Mutating a minibinder against HEBP2

The target is the protein HEBP2.

Target sequence: MAEETADSAYHSNGSSPDEEAAERMEDEEQERLLSYWQSVGRGHQVDVPREMAEPIQQLTRNNNPQERQTIPFTLIQRKEKLGDLLYEKRQYGKAKWACIKMKEKQYEQSICLGFMKLMRYICEQNSSGLYLGITIPIVTIVHTNESQSEMRQSVTVAYYLPELLQDEPPHPFDSDIIIEEWPSTIVYSRSFRGITNEDSIMREINLLAEILESPELCLQDTFIIAGYTNPAAANRHNEIWFLQRP

Starting binder sequence: MSRKKEFLEEMIEFFREIAVKLVKHGQWDIIVYMIAFALYVLKRLMKDDDDDPKDEFEELIEIIEELAERRR

Co-folded model of the target and the binder:
């Protein structure tokens, strides 16, 4: 399968086709990486250190999105207004999750450390000694006070165990990771974009509470933030989940 | 030890132990995500800390450079 600079059949042999393709791919890759890099900086409100720019660019060179197993659900309802999707009502079945509770002073520190610990479990630090594979979304369980005015410090980061491992999940070597079985649950899910922090999460909680027809059917102090497949994108897709009471 | 240095040391340990395995399984986007997120957390922590974690930061850069070389 041949690929060249021209849209049409790419059969110029004036210069080496492989060299021309390589140079074009490298230029396009550099533009993609620069845009990606700028997006990462803006999305995380940080200036990326110059010393890291080139190594990170090399890491992302030729990075293709990988297909990842998603969490299965049954769509019950889509609620739209004026062509805009407000939320989805979904049924998530009973399933096992690897969970780790974090209580760091800063929410973002908790999420970062919790994610690192789950990556260790996924990457062979488990009783099977195998790489388990990434499933999406990876979720964070957060809690608020009764008035939904502030988040509590304790958060849980959770990894859906791949379908093939659901019956007999590998045991985590890290005793802080607990395998939990979550019951079948009705979820109200609303998409949002950008970074997740206490302010954005509280904003999205309050927004979905106003949009739902019957928010009292859901847990009032417990919510889930779901993060999806492009974790480095500045404007990545997230969801806030309200959980219907059993 | 400052909270900034503690966080950097945990990042360094994570990257030394796990990043090679993520690379082995083609999970480059996760590595970039973790770098970006860790920088964000460091920015939040630096507001409250006078310590200079230059040595830890340089070690993180070296690890990232090694990972980039392994990719090509």
């Amino acid at each position: 399968m041949a690929e060249e600079t021209a849209d049409s059949a790419y059969h110029s042999n004036g210069s080496s086709p492989d060299e021309e393709a390589a140079e074009r791919m490298e230029d396009e890759e550099q533009e993609r990486l620069l845009s990606y890099w700028q997006s990462v900086g803006r999305g995380h409100q940080v200036d990326v250190p110059r010393e890291m720019a080139e190594p990170i660019q090399q890491l992302t060179r030729n990075n293709n999105p990988q297909e990842r197993q998603t969490i299965p659900f049954t769509l019950i309802q889509r609620k739209e207004k004026l062509g805009d999707l407000l939320y989805e009502k979904r049924q998530y079945g009973k399933a096992k999750w690897a969970c780790i509770k974090m209580k760091e002073k800063q929410y973002e520190q908790s999420i970062c450390l919790g994610f690192m610990k789950l990556m260790r479990y996924i990457c062979e630090q488990n009783s099977s000694g195998l790489y388990l594979g990434i499933t999406i979304p990876i979720v964070t369980i957060v809690h608020t006070n009764e008035s939904q005015s502030e988040m509590r410090q304790s958060v849980t980061v959770a990894y859906y165990l791949p379908e093939l491992l659901q019956d007999e999940p590998p045991h985590p070597f890290d005793s802080d990771i607990i395998i939990e079985e979550w019951p079948s649950t009705i979820v109200y899910s609303r998409s949002f974009r950008g970074i997740t922090n206490e302010d954005s999460i509280m904003r999205e909680i309050n927004l979905l509470a106003e949009i739902l027809e019957s928010p009292e059917l859901c847990l009032q102090d417990t919510f889930i933030i779901a993060g999806y497949t492009n974790p480095a994108a500045a404007n990545r897709h997230n969801e806030i989940w309200f959980l219907q009471r059993p | 030890m400052s909270r900034k240095k503690e966080f950097l040391e945990e990042m360094i340990e994570f990257f030394r132990e796990i990043a090679v395995k993520l690379v082995k399984h083609g999970q480059w986007d996760i590595i970039v995500y973790m770098i970006a997120f860790a920088l964000y957390v460091l920015k939040r922590l630096m507001k409250d800390d006078d310590d200079d974690p230059k040595d830890e930061f340089e070690e993180l850069i070296e690890i990232i450079e090694e990972l980039a070389e392994r990719r090509r």

All structures and binding outcomes here come from computation rather than measurement.

Problem 1. How does the L45M mutant bind compared with its parent, the best design so far, which here is the starting binder? Solution: It is predicted to bind about as the parent does, so the mutation is not kept. L45, in the binder's second helix, only grazes target Q106 and Q109. Methionine settles against Q109, but binder F7 loses its contact with that residue, and a new salt bridge from binder E10 to target R120 brings no evident benefit.

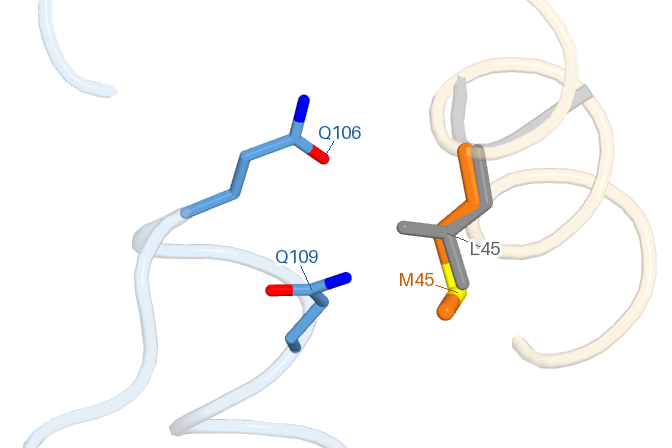
L45M beside target Q106 and Q109, with the old side chain in gray, the new one in orange and target residues in blue. In every panel, a dashed line is a polar contact in that particular model; the text follows the consensus of the predictions, so the two can differ.

Problem 2. Rank R71K against the parent: which binds more strongly? Solution: Neither; they look equivalent in the prediction, and the parent stays. R71, in the binder's third helix, hydrogen-bonds to the backbone of target L59 and R61. Lysine, also long and positively charged, preserves those bonds and rests against L59, so the chemistry changes little.

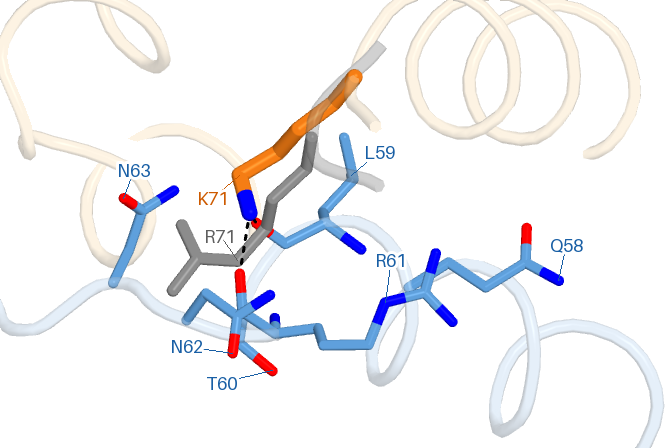
R71K with the target stretch from Q58 to N63.

Problem 3. True or false: L67F weakens binding. Solution: False; predicted binding barely shifts, and leucine is retained. At this position in the binder's third helix, both leucine and phenylalanine only brush target L59. The larger ring adds bulk without finding more of the target to cover.

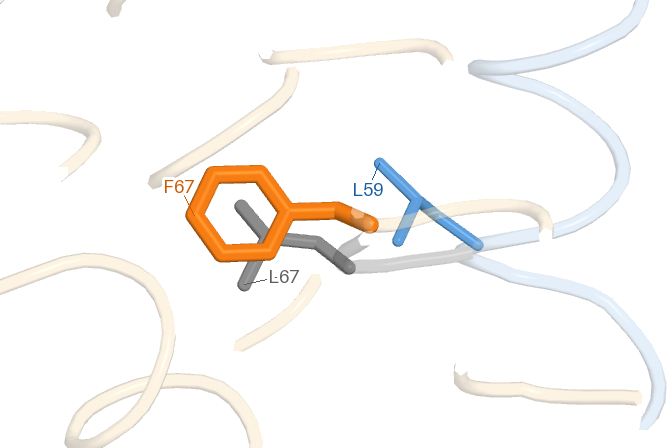
L67F beside target L59.

Problem 4. Would I61A leave the binder binding any differently from the parent? Solution: No, essentially no differently as modelled, so the parent stands. I61, in the binder's third helix, lies against target E51 and M52. Alanine keeps only the M52 contact, and binder A68 loses touch with target Q58. The lost contacts appear to contribute little.

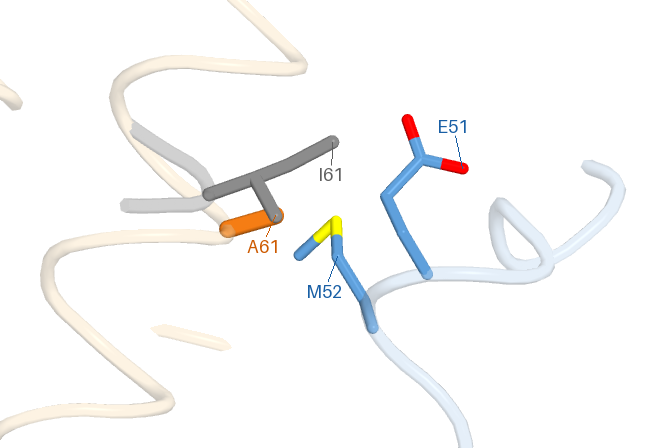
I61A with target E51 and M52.

Problem 5. Would the E13K mutant bind less well than the parent? Solution: No, it is expected to bind about as well, and it is not carried forward. E13, in the binder's first helix, scarcely reaches target R120. Lysine lies against that arginine, bringing positive charges together, though a new salt bridge from binder E10 to R120 may offset the repulsion. Binder Y33 also trades target P231 for V40, and binder F37 picks up target A232.

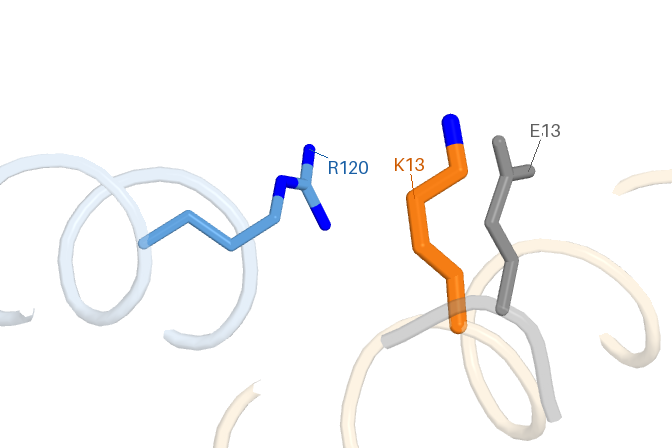
E13K beside target R120.

Problem 6. Good or bad for binding: R71G? Solution: Neither, by prediction, and arginine stays. Glycine has no side chain to reach the backbone of target L59 and R61, and it makes no lasting contact with the target. Those hydrogen bonds seem dispensable, perhaps because water can replace them near the end of the binder.

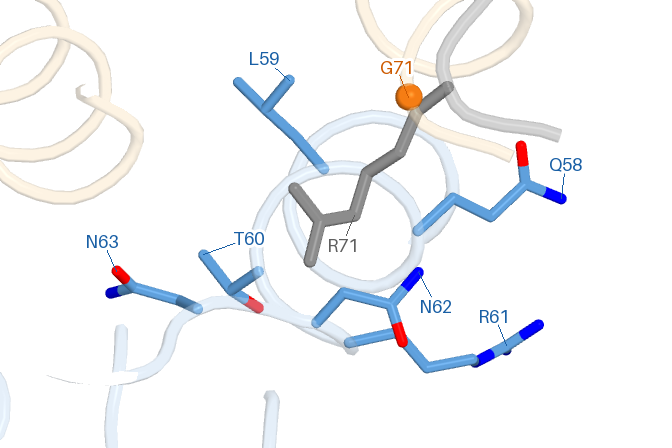
R71G with target L59, R61 and their neighbours.

Problem 7. Describe how the F7K mutant binds compared with the parent. Solution: It is predicted to bind far more weakly and is discarded. F7, in the binder's first helix, nestles against target Q109, C112 and L113. Lysine gives these up for a salt bridge to target E104. Packing suffers elsewhere too: binder F14, I18 and V41 lose target M119, C123 and E108, respectively, although F14 gains target K117. A likely explanation is that a charged group suits this largely nonpolar patch poorly and unsettles the way the helix sits.

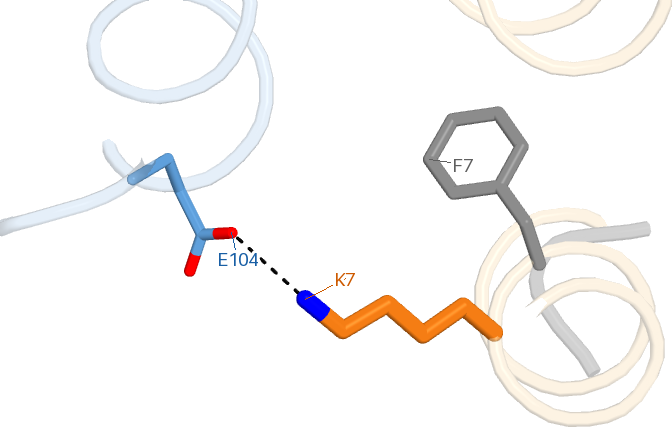
F7K with target E104, the parent laid onto the mutant's pose.

Problem 8. Which binds more strongly, the I64F mutant or the parent? Solution: Neither; their computed binding is much the same, so the parent remains. I64, in the binder's third helix, touches target M52, P55 and L59. Phenylalanine keeps only L59, and binder V32 loses target T60. The ring is still hydrophobic, but the contacts do not explain why the reduced packing costs so little.

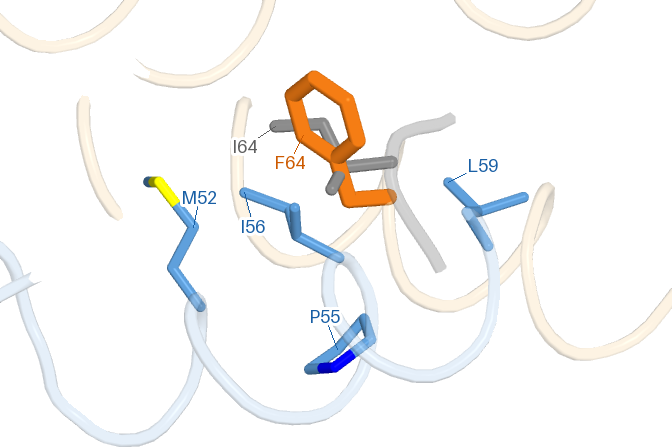
I64F with target M52, P55, I56 and L59.

Problem 9. True or false: E17D makes a weaker binder. Solution: False; modelled binding hardly moves, and glutamate is retained. E17, in the binder's first helix, forms a salt bridge with target R120. Aspartate has the same charge but is a carbon shorter, and it holds no consistent contact with the target. This suggests that the bridge is not essential.

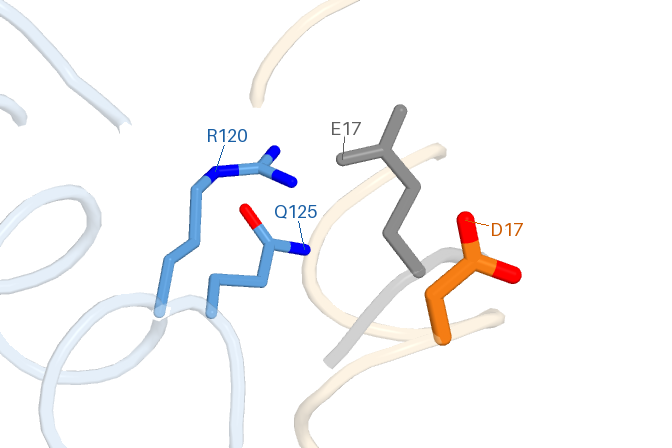
E17D with target R120 and Q125.

Problem 10. Would the R71L mutant bind any differently from the parent? Solution: No, the prediction is essentially unchanged, and the mutation is dropped. Leucine's side chain cannot hydrogen-bond to the target backbone and merely skims target L59. Elsewhere, binder E10 gains salt bridges to target K117 and R120, and binder E13 also pairs with R120. Meanwhile binder I30 and Y33 lose their packing with target R68 and P231, respectively, and binder Y40 loses its hydrogen bond to target E108. These changes may cancel, or each may matter little.

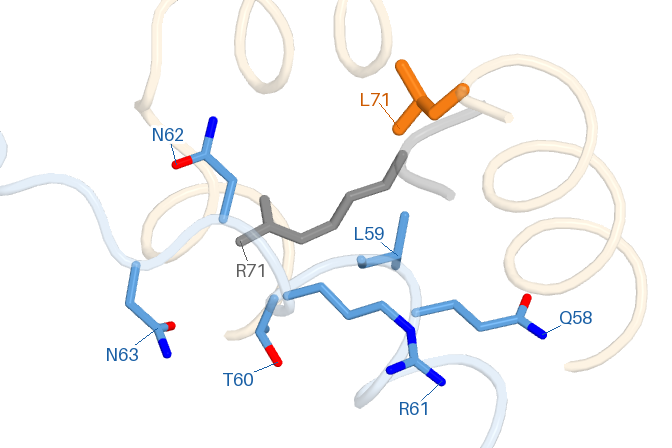
R71L alongside target residues Q58 through N63.

Problem 11. Would the L45V mutant bind less well than the parent? Solution: No, it is predicted to bind better, and it becomes the parent. Where leucine only grazes target Q106 and Q109, valine sits against Q106 and E108. Target Q109 gains a hydrogen bond from binder R3 and packing from binder M46, while losing binder F7. Binder R44 gives up its salt bridge to target E108, and binder V32 leaves target T60. Since the longer methionine brings no gain, a short, branched side chain may let the second helix seat more snugly.

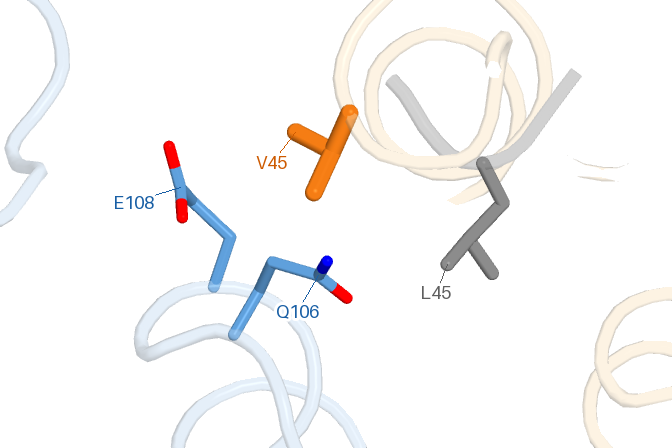
L45V with target Q106 and E108, the earlier binder laid onto the mutant's pose.

Problem 12. Good or bad for binding: K4N? Solution: Good, according to the prediction, and it joins L45V in the parent. K4, early in the binder's first helix, has no stable partner on the target, whereas asparagine hydrogen-bonds to target Q109. Binder R3 releases Q109, no longer sits near the like charge of target K105, and forms a salt bridge with target E104. Binder F7 and V32 regain target Q109 and T60, respectively, while binder I35 loses target W37. The gain plausibly reflects both the pairing of amides and the better arrangement of nearby charges.

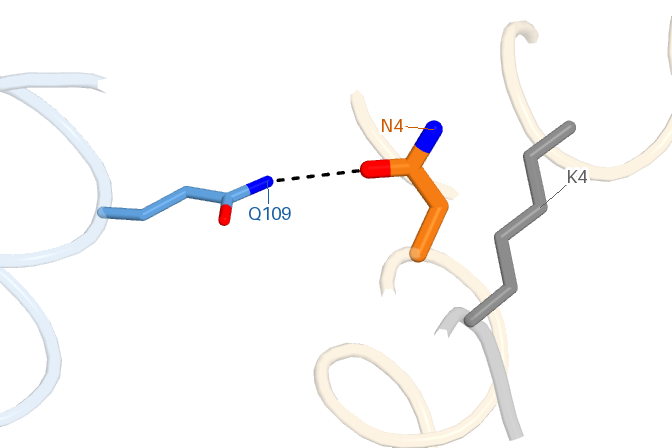
K4N beside target Q109.

Problem 13. Describe how the A36F mutant binds compared with the parent. Solution: It is expected to bind much as the parent does, so alanine stays. A36, in the binder's second helix, touches target W37, and phenylalanine extends that reach to V40, H44, V46 and A232. Binder I30, L39 and Y40 also gain target M119, V48 and E108, respectively, while binder M34 loses target C112. There appears to be room for a ring, but the contacts leave unexplained why filling it does not help.

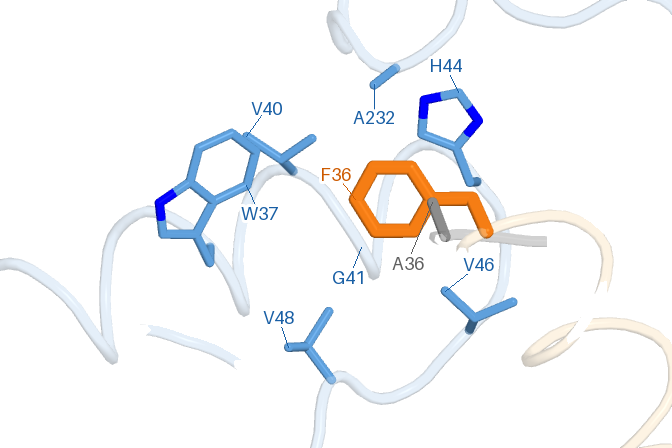
A36F among target residues including W37, V40, H44, V46 and A232.

Problem 14. Rank F14L against the parent: which binds more strongly? Solution: Neither; they are computed to be about level, and the parent is kept. F14, in the binder's first helix, rests on target M116 and M119. Leucine holds M116 and exchanges M119 for K117 and R120. Among other shifts, binder I18 trades target C123 for M116, and binder E10 gains a salt bridge to target K117. A smaller hydrophobic side chain seems sufficient on this methionine-rich surface.

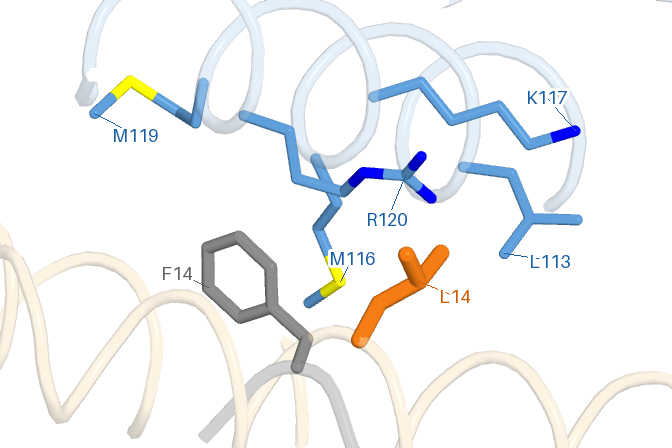
F14L with target L113, M116, K117, M119 and R120.

Problem 15. True or false: F7Q weakens binding. Solution: False; predicted binding changes little, and phenylalanine stays. Glutamine loses the ring's contact with target C112 but still lies against L113, and it hydrogen-bonds to target E104 and Q109. Binder Y33 takes over from binder M34 against C112, and binder G26 gains a backbone hydrogen bond to target Q66. An aromatic ring thus seems optional at position 7, which points to charge as the trouble with lysine, although the two mutants come from different parents.

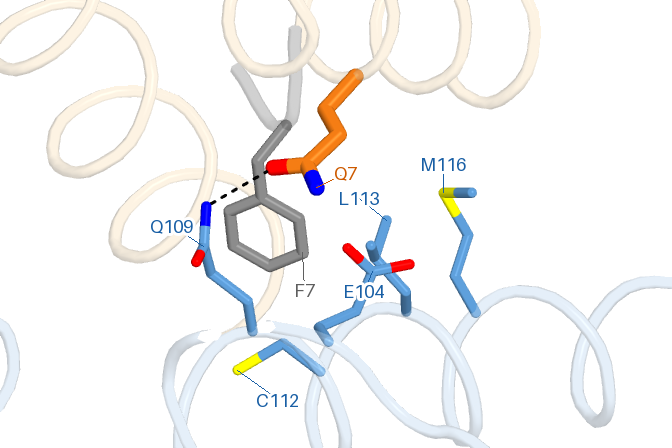
F7Q with target E104, Q109, C112, L113 and M116.

The best design overall carries L45V and K4N. It is predicted to bind far better than the starting binder, and its interface is modelled with confidence.

Final binder sequence: MSRNKEFLEEMIEFFREIAVKLVKHGQWDIIVYMIAFALYVLKRVMKDDDDDPKDEFEELIEIIEELAERRR

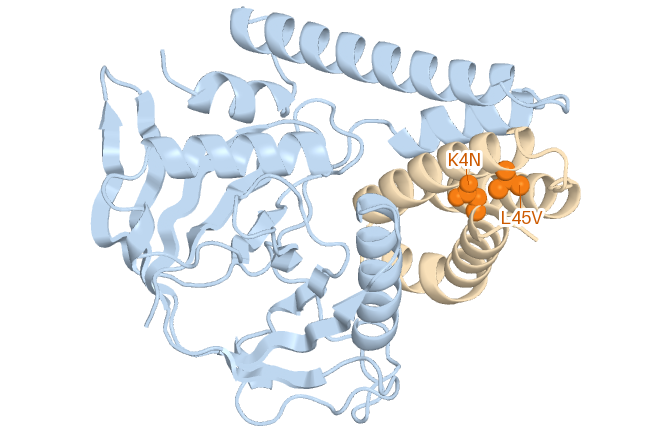
The final complex, with the target in pale blue, the binder in pale orange and the K4N and L45V side chains as orange spheres.

Against HEBP2, the predictions favor a hydrophobic face with polar partners at its edges. Binder F7, M11, F14, I18, I30, M34 and F37 cover the target helix bearing C112, L113, F115, M116, M119 and R120. Binder W28, V32, L39, F57, I61, I64 and A68 meet the patch around target M52, P55 and L59. At the rim, binder K21 pairs with target E124, and binder Q27 and D29 with target R68. Most of these positions are not mutated here, so their importance is inferred from contacts alone.

The predicted gains lie near target E104 to Q109, and they favor a compact valine at binder position 45 and a hydrogen-bonding asparagine at position 4. Binder position 7 accepts phenylalanine or neutral glutamine, both of which reach target L113, and lysine is the thing to avoid there. Added bulk at binder positions 36, 64 and 67 brings no predicted benefit, while positions 13, 14, 17, 61 and 71 tolerate the replacements tried without improving the design.